Client: My target is a zinc-finger domain-containing transcription factor from Streptomyces, possibly just one domain of it: MSQTPDFLDGNAAAGELQSVFGTDMTMASGRCRGCDEEMVLAQAHAYLGGPGMVLRCPGCEGVLMRLVRSPSQMWLDAGGLAYVQMPVPA

My starting antibody Fv is: VH: EVQLVESGPALVKPTQTLTLTCSFSGFSLSDGVVLVSWIRQPPGKALEWLALIDLDESDNYITYSSSLKTRLTISKDTSKSQVVLTMTNMDPVDTATYYCARLAFQPLTLTFAFDLWGRGTLVTVSS VL: QPVLTQPPSASGTPGQRVTISCSGSSSNIIQVGISWYQQVPGTAPKLLIYGDDERPSGVPDRFSGSKSATSASLAISGLQSEDEADYYCAAFVYGRSDSVVFGGGTKLTVL

Backbone model:
């Protein structure tokens, strides 16, 4: 098996997710649309180090979320999640 | 005019280091999410991806083909509009046409695609 | 190592419809979006389809793309002699290595 996985856990995405949602999202939860698994986003597999970020389901590796960033805009695709449950911002 | 132009030697001897330069023009580095990739094609064979570098100056995203990563180095000089690939320890099996290509984000689909290719440069590795 | 697999060859006669498949080693590689490239012998590849099914300006509408969970397809309707070329699928998968994957290519012969 791989000696160095190509992903990090979802805590590595905390800064990116906070920049999008305005709050700490590491303990937010959601459901994978592909396999119906529920998880805390901290448990997702994060792929960082590119023109954005990808979060994948820890159970099936389906894409949950993609974020692409330019100097002036960003694009969020969360179509792999049936929902995201998060605290109400202060 | 938007284009990419590959330059470098046509003939390299075994064990030598190949240096290829991709010169790009006609597009703004600040207008979108754009990367440059090197891809090669041995005569009569399939495309083989080599390396990728993000053109954003605030980002040092670089990836390599895992099978070749110990031989490859990719770098950029955005002030000269150039991307450079070096490949060490060349062998006759590395004879190929080498392309540079632009990998660009397509907002309509939220996907990346190679929307611009250079014409390619043939590199022959022979004693 | 993510892999995209294509048949090595395909053929058809003028006017026919031909499909070329692109199968992923997992659904994960197909999910990120597939692009297709045409390479006429002796020339550089040219983008034909992006985002599974979108045509860039200048590509005839007889070229179309589609996708299922584990595979993508390129269809060419109204086949013409100039469609004789090699066709490649590709994906950009995020990661620290092997972030671009090309299929092995399909040589289309027009009979």
């Amino acid at each position: 098996m791989s000696q160095t996985p190509d992903f990090l856990d979802g805590n590595a995405a905390a800064g990116e997710l906070q920049s999008v949602f305005g709050t700490d999202m590491t303990m937010a939860s959601g459901r994978c649309r592909g396999c119906d698994e529920e998880m805390v986003l901290a448990q997702a597999h994060a792929y960082l180090g590119g023109p954005g970020m990808v979060l994948r389901c820890p159970g099936c590796e389906g894409v949950l979320m993609r974020l692409v960033r330019s100097p002036s805009q960003m694009w969020l695709d969360a179509g792999g999640l049936a929902y995201v449950q998060m605290p109400v911002p202060a | 005019e938007v284009q990419l132009v590959e330059s470098g030697p046509a003939l390299v001897k075994p064990t030598q280091t190949l240096t290829l330069t991709c010169s790009f023009s006609g597009f703004s580095l600040s207008d979108g999410v754009v990367l440059v990739s090197w891809i090669r094609q041995p005569p009569g064979k399939a495309l083989e991806w080599l390396a990728l570098i993000d053109l954003d100056e605030s980002d040092n995203y670089i990836t390599y083909s895992s099978s070749l990563k110990t031989r490859l180095t990719i770098s950029k000089d955005t002030s000269k509009s150039q991307v450079v690939l070096t490949m060490t320890n060349m062998d006759p099996v590395d004879t190929a046409t080498y392309y540079c290509a632009r990998l660009a984000f397509q907002p309509l689909t939220l996907t990346f695609a190679f929307d611009l290719w250079g014409r390619g440069t043939l590199v022959t590795v022979s004693s | 190592q993510p892999v995209l697999t294509q048949p090595p060859s395909a053929s058809g006669t003028p006017g026919q419809r031909v499909t070329i498949s692109c199968s992923g080693s997992s659904s994960n590689i197909i999910q990120v979006g597939i692009s297709w490239y045409q390479q006429v012998p002796g020339t550089a590849p040219k983008l034909l389809i992006y985002g599974d099914d979108e045509r860039p300006s200048g590509v005839p509408d007889r070229f179309s793309g589609s996708k299922s969970a584990t595979s993508a397809s390129l269809a060419i309707s109204g086949l013409q002699s100039e469609d004789e070329a090699d066709y490649y699928c590709a994906a950009f998968v995020y990661g620290r290595s092997d972030s671009v994957v090309f299929g092995g290519g399909t040589k289309l012969t027009v009979l």

Where do they meet?

Consultant: All structures and outcomes here are computed, with no experimental measurement behind them. Numbering is sequential along each chain; antibody residues carry VH or VL, and the rest are the target's. VH covers the turn at Gly49 to Pro51 and a hydrophobic strand surface at Val68 and Trp75. VL meets Pro51 and Val54 and hydrogen-bonds to Arg66 and the backbone from Glu61 to Val63.

Client: Are VH D59E, VH F105Q and VL N28Y together likely to harm binding?

Consultant: Yes, they are predicted to. VL Tyr28 lies against Arg56 and Glu61 but lacks VL Asn28's hydrogen bonds to the Glu61 and Gly62 backbone. VH Gln105 puts a polar amide against Val68 and Trp75, and VH Leu110 loses its backbone bond to Arg66. Any of these could matter; VH Glu59 still only grazes Gly50.

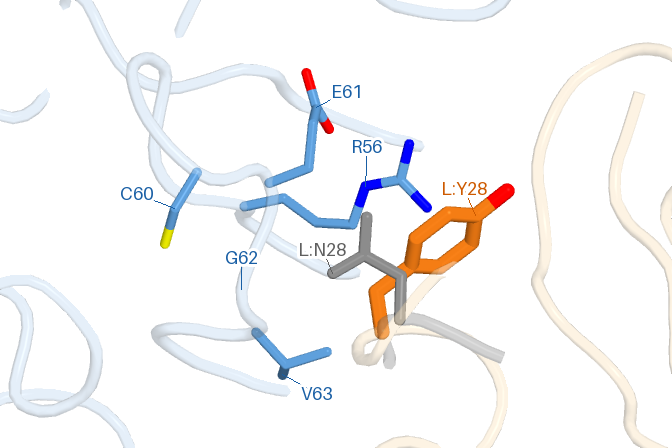
VL N28Y near Arg56 and Cys60 to Val63, with the old side chain gray, the new one orange and target residues blue. In every panel, a dashed line is a polar contact in that particular model; the description keeps to bonds found in a majority of the models.

Client: Where does the VH D59N, Y61L and F105M mutant stand against the baseline?

Consultant: Behind it, in the predictions. VH Leu61 keeps the tyrosine's Gly50 contact but loses Gly49, VH Met105 retains Val68 and Trp75, and VH Asn59 skims the turn. Reduced coverage there may contribute, as may losing VH Leu110's bond to Arg66 again.

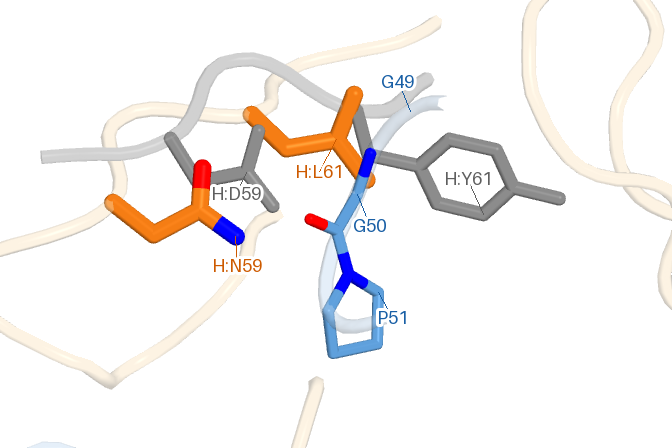
VH Y61L and D59N beside Gly49, Gly50 and Pro51.

Client: Should I expect VH L35I, F105W and L110W to boost binding?

Consultant: No, expect about the same. VH Trp110 spreads across Arg66 to Val68 and Trp75 to Asp77, and VH Trp105 keeps the phenylalanine's partners. But the backbone bond to Arg66 goes, VH Ile35 scarcely reaches Pro51, and VH Phe112 loses its packing, so gains and losses may cancel.

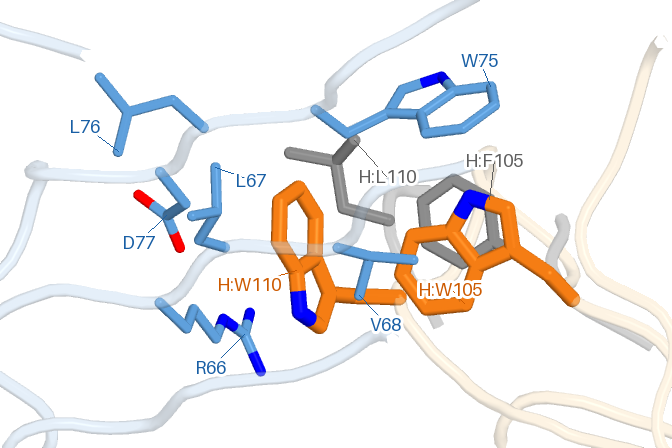
VH L110W and F105W with Arg66 to Val68 and Trp75 to Asp77.

Client: With VH S30T and VL R96K, is binding tightened or loosened?

Consultant: Neither, as modelled. VH Thr30 gains a faint touch on Ser70 to Ser72, while VL Lys96 gives up the arginine's faint touch around Asp6. Both seem peripheral.

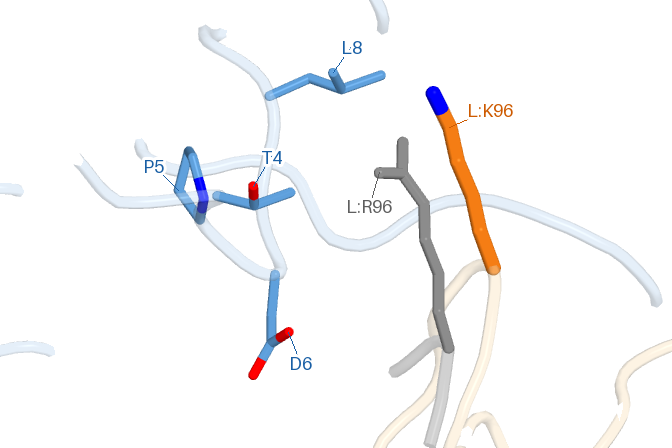
VL R96K near Thr4, Pro5, Asp6 and Leu8.

Client: Is VL Y94L a downgrade?

Consultant: No, a predicted sideways move, so the tyrosine stays. Leucine trades Val54 for Gly49 and Pro51 to Met53. VL Arg96 gains a salt bridge to Asp6, while VL Phe92 leaves Pro51.

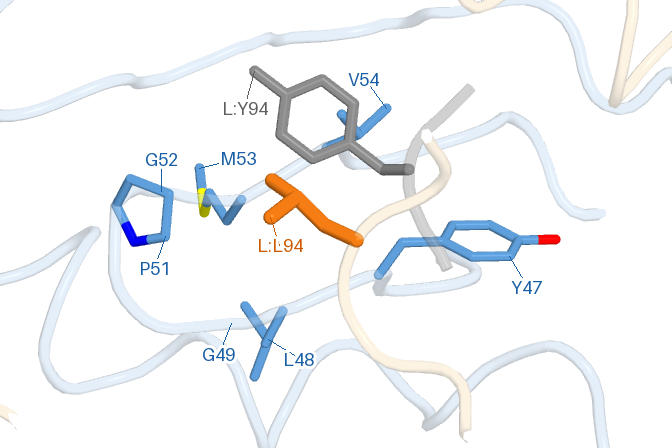
VL Y94L with Tyr47 to Gly49 and Pro51 to Val54.

Client: Is VL R96P likely to hurt?

Consultant: No, it is predicted to be neutral. Proline rests against Asp6 and Tyr47, whereas arginine only brushed the target. VL gains packing around Val63, but VH loses some at Pro51 and Val68, perhaps offsetting it.

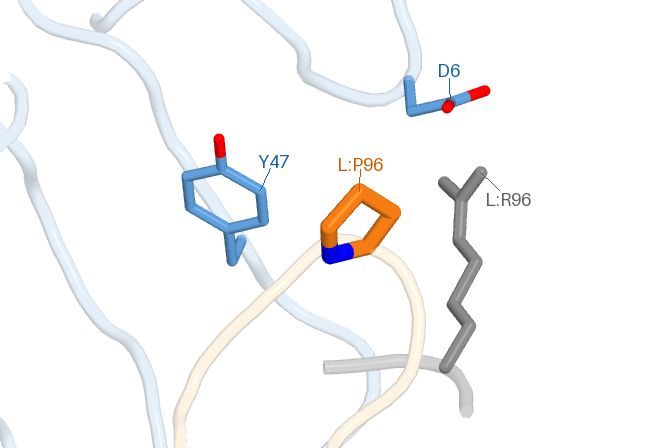
VL R96P near Asp6 and Tyr47, with the old binder laid onto the new pose.

Client: Where does VH Y61F with L110G stand?

Consultant: Behind the baseline in computed binding. VH Phe61 still covers Gly49 and Gly50 and adds Pro51. VH Gly110 keeps the backbone bond to Arg66 but has no side chain for Trp75 and Asp77. That seems the likelier cost, though the changes are not separated.

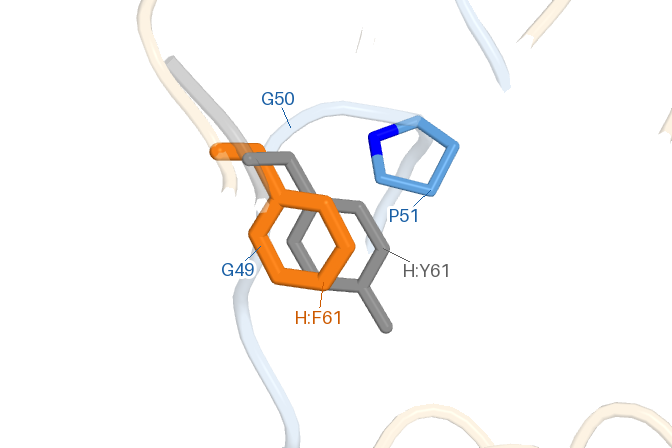
VH Y61F beside Gly49, Gly50 and Pro51.

Client: Should VL G95N boost binding?

Consultant: No, expect no real difference. Asparagine turns a glancing approach to Asp6 into packing, and VH Asp59 settles against Gly50, but VL Phe92 loses Pro51.

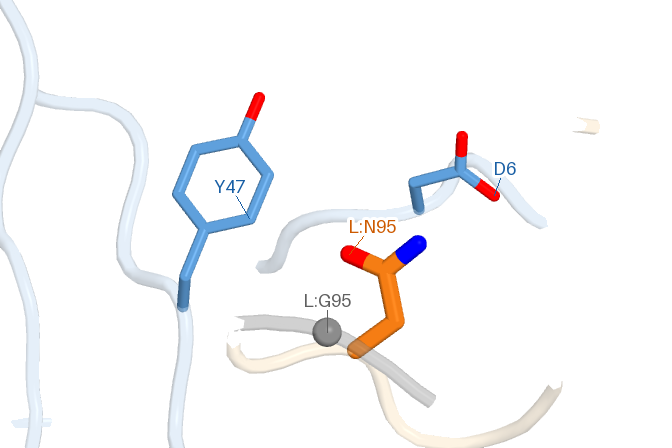
VL G95N near Asp6 and Tyr47.

Client: Do VH V33L and F112M tighten or loosen binding?

Consultant: Loosen it, by the prediction. VH Val33 and VH Phe112 both meet Pro51 and Val68 in the baseline, so reshaping them may disturb a close fit. The mutant cannot be placed reliably on the target, however, so contacts cannot confirm that.

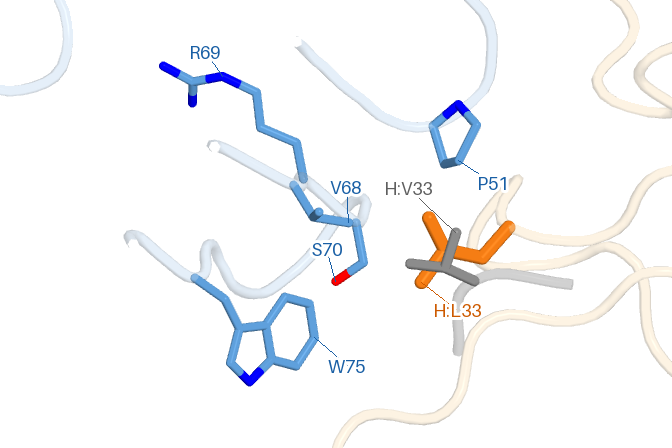
VH V33L with Pro51, Val68 to Ser70 and Trp75.

Client: Should I consider VH L110Q a downgrade?

Consultant: No, it is computed as essentially level. Glutamine keeps the backbone bond to Arg66 and the Trp75 contact, though Asp77 and some packing around Pro51 are lost. Compared with the glycine mutant, this suggests that reaching Trp75 matters.

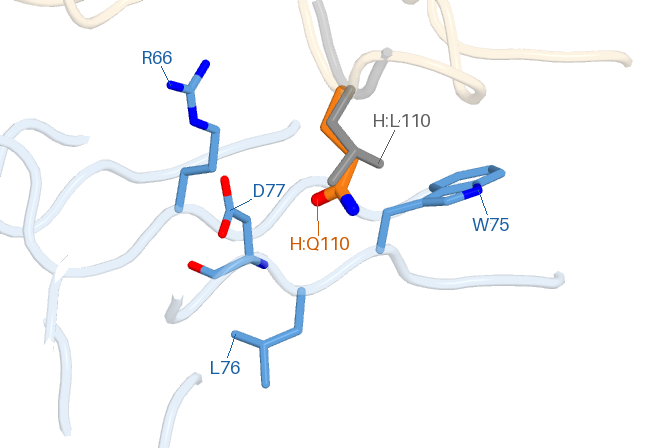
VH L110Q with Arg66 and Trp75 to Asp77.

Client: Are VH Y61L and F105I likely to be harmful?

Consultant: Yes, weaker binding is expected. VH Leu61 still meets Gly49 and Gly50, and VH Ile105 meets Val68 and Trp75, though VH Pro107 leaves Trp75. The contacts explain little; a flat ring may simply lie better than leucine against glycine backbone.

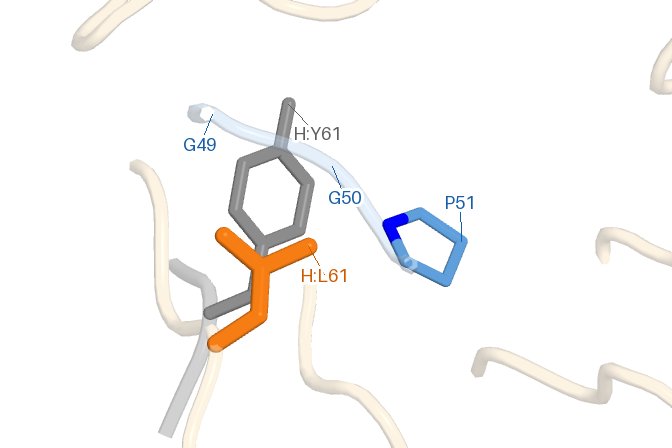
VH Y61L beside Gly49, Gly50 and Pro51.

Client: Where does VH L29V with VL I30G and V32F stand?

Consultant: Ahead in predicted binding, so it becomes the baseline. VL Val32 offered a backbone bond to Arg66; VL Phe32 instead lays a ring against Val54, Arg66 and Val68. VH Val29 and VL Gly30 merely graze Pro71 and Val63, respectively. VL Ser27 gains a backbone bond to Arg56 as VL Gln31 loses its bond to Val63. Covering the hydrophobic strands is a plausible cause, but no mutant isolates it.

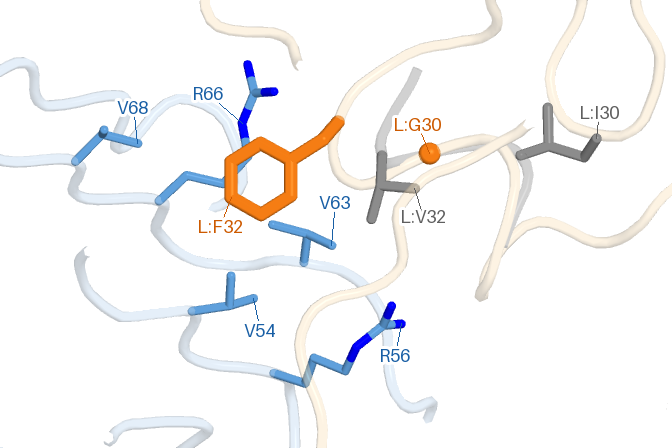
VL V32F and I30G with Val54, Arg56, Val63, Arg66 and Val68.

Client: On this baseline, should I expect a boost from VL Y94L?

Consultant: Yes, a boost is predicted, and the change is kept. Here VL Tyr94 touches Tyr47, Leu48 and Pro51 to Val54 and hydrogen-bonds to the Gly49 and Gly52 backbone. Leucine gives up those bonds and nestles against Tyr47 to Gly49, Gly52 and Met53. The contacts don't readily explain the gain. Since the same change is neutral in the starting design, its value apparently depends on its surroundings.

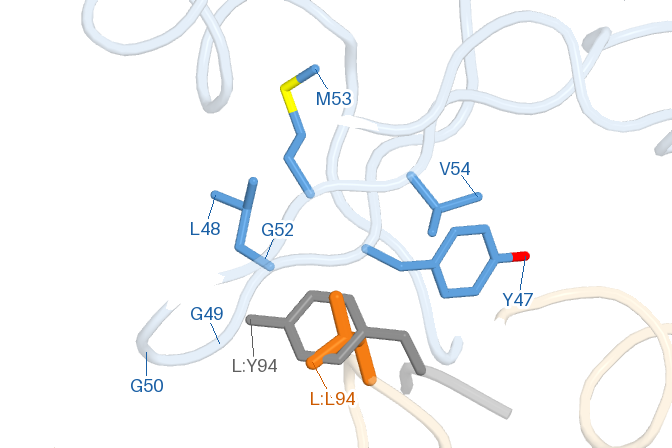
VL Y94L with Tyr47 to Gly50 and Gly52 to Val54.

Client: With VH F105L, is binding tighter or looser?

Consultant: Seemingly neither, as computed, so phenylalanine stays. Leucine reaches the same Val68 and Trp75, suggesting a ring is not essential here.

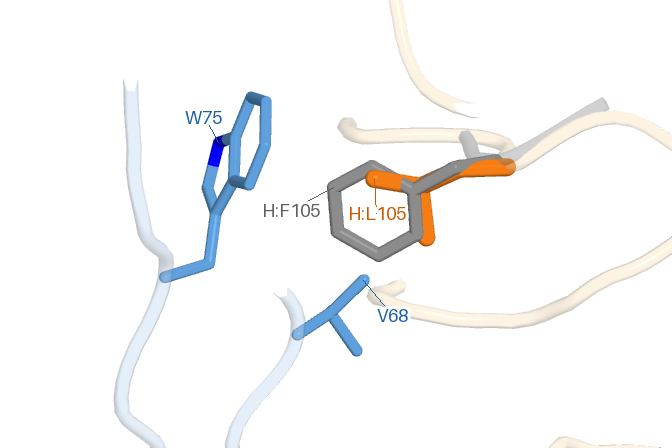
VH F105L beside Val68 and Trp75.

Client: Is VH D59S with VL F92W a downgrade?

Consultant: No, a predicted upgrade, and both changes join the baseline. VL Phe92 had no consistent contact in the previous baseline, whereas the larger VL Trp92 reaches Pro51, and VL Phe32 adds Gly52. VH Ser59 touches Gly50 more lightly than aspartate did. Aromatic rings pair well with proline, but removing the charge could also contribute.

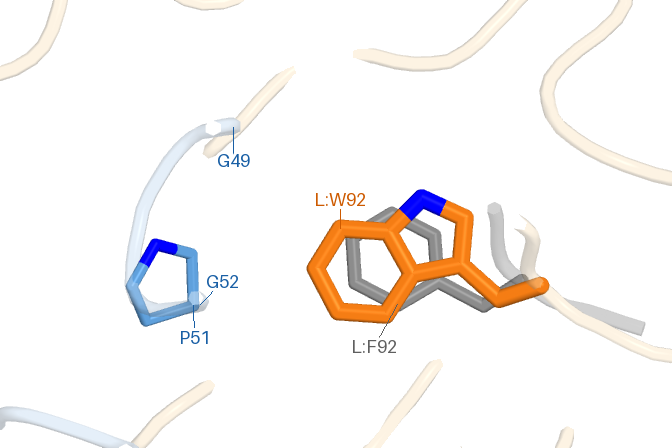
VL F92W with Gly49, Pro51 and Gly52.

Client: Is VL Q31L likely to harm binding?

Consultant: No, it is modelled as neutral, and glutamine stays. Leucine keeps Val54 and adds Tyr47 but loses the backbone bond to Arg66, possibly an even exchange.

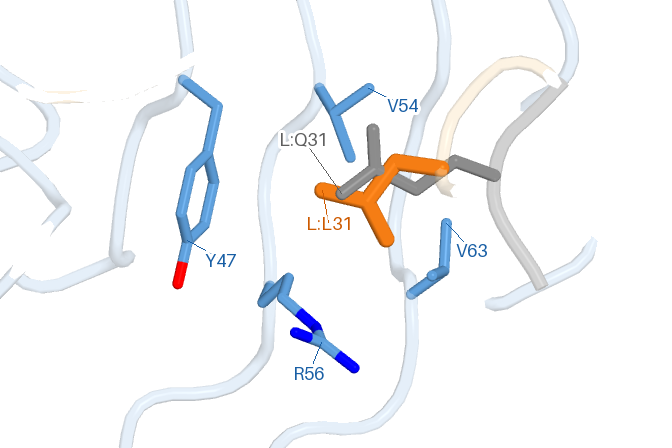
VL Q31L with Tyr47, Val54, Arg56 and Val63.

Client: Which design is best overall?

Consultant: The one carrying VH L29V and D59S with VL I30G, V32F, F92W and Y94L. It is predicted to bind far better than the start, with a confidently modelled interface: VH: EVQLVESGPALVKPTQTLTLTCSFSGFSVSDGVVLVSWIRQPPGKALEWLALIDLDESSNYITYSSSLKTRLTISKDTSKSQVVLTMTNMDPVDTATYYCARLAFQPLTLTFAFDLWGRGTLVTVSS VL: QPVLTQPPSASGTPGQRVTISCSGSSSNIGQFGISWYQQVPGTAPKLLIYGDDERPSGVPDRFSGSKSATSASLAISGLQSEDEADYYCAAWVLGRSDSVVFGGGTKLTVL

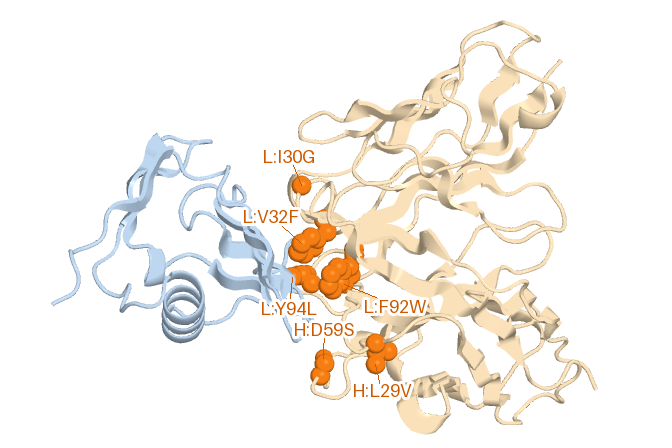
The final complex, with the target pale blue, the binder pale orange and side chains that differ from the start as orange spheres.

Client: So what does this target want from a binder?

Consultant: The predictions favor hydrophobic cover over the Pro51 turn and the neighboring strands. In VL, that means aromatic Phe32 across target Val54, Arg66 and Val68, and VL Trp92 on Pro51, though both arrive alongside other changes. Aliphatic VL Leu94 beside Tyr47 to Gly49 is favored in the background containing VL Phe32.

They also favor keeping compact VH Val33 and aromatic VH Phe112 on Pro51 and Val68, and the ring of VH Tyr61 over the glycines. VH position 105 accepts phenylalanine or leucine, and VH position 110 seems to need a side chain that reaches Trp75. Backbone hydrogen bonds to Arg56 and Arg66 complete the interface.

Changes near Asp6 and extra bulk at VH positions 105 and 110 bring no predicted gain. The things to avoid are inferred from combined changes: VH Leu61, VH Gly110, VH Leu33 with VH Met112, and polar VH Gln105 with VL Tyr28.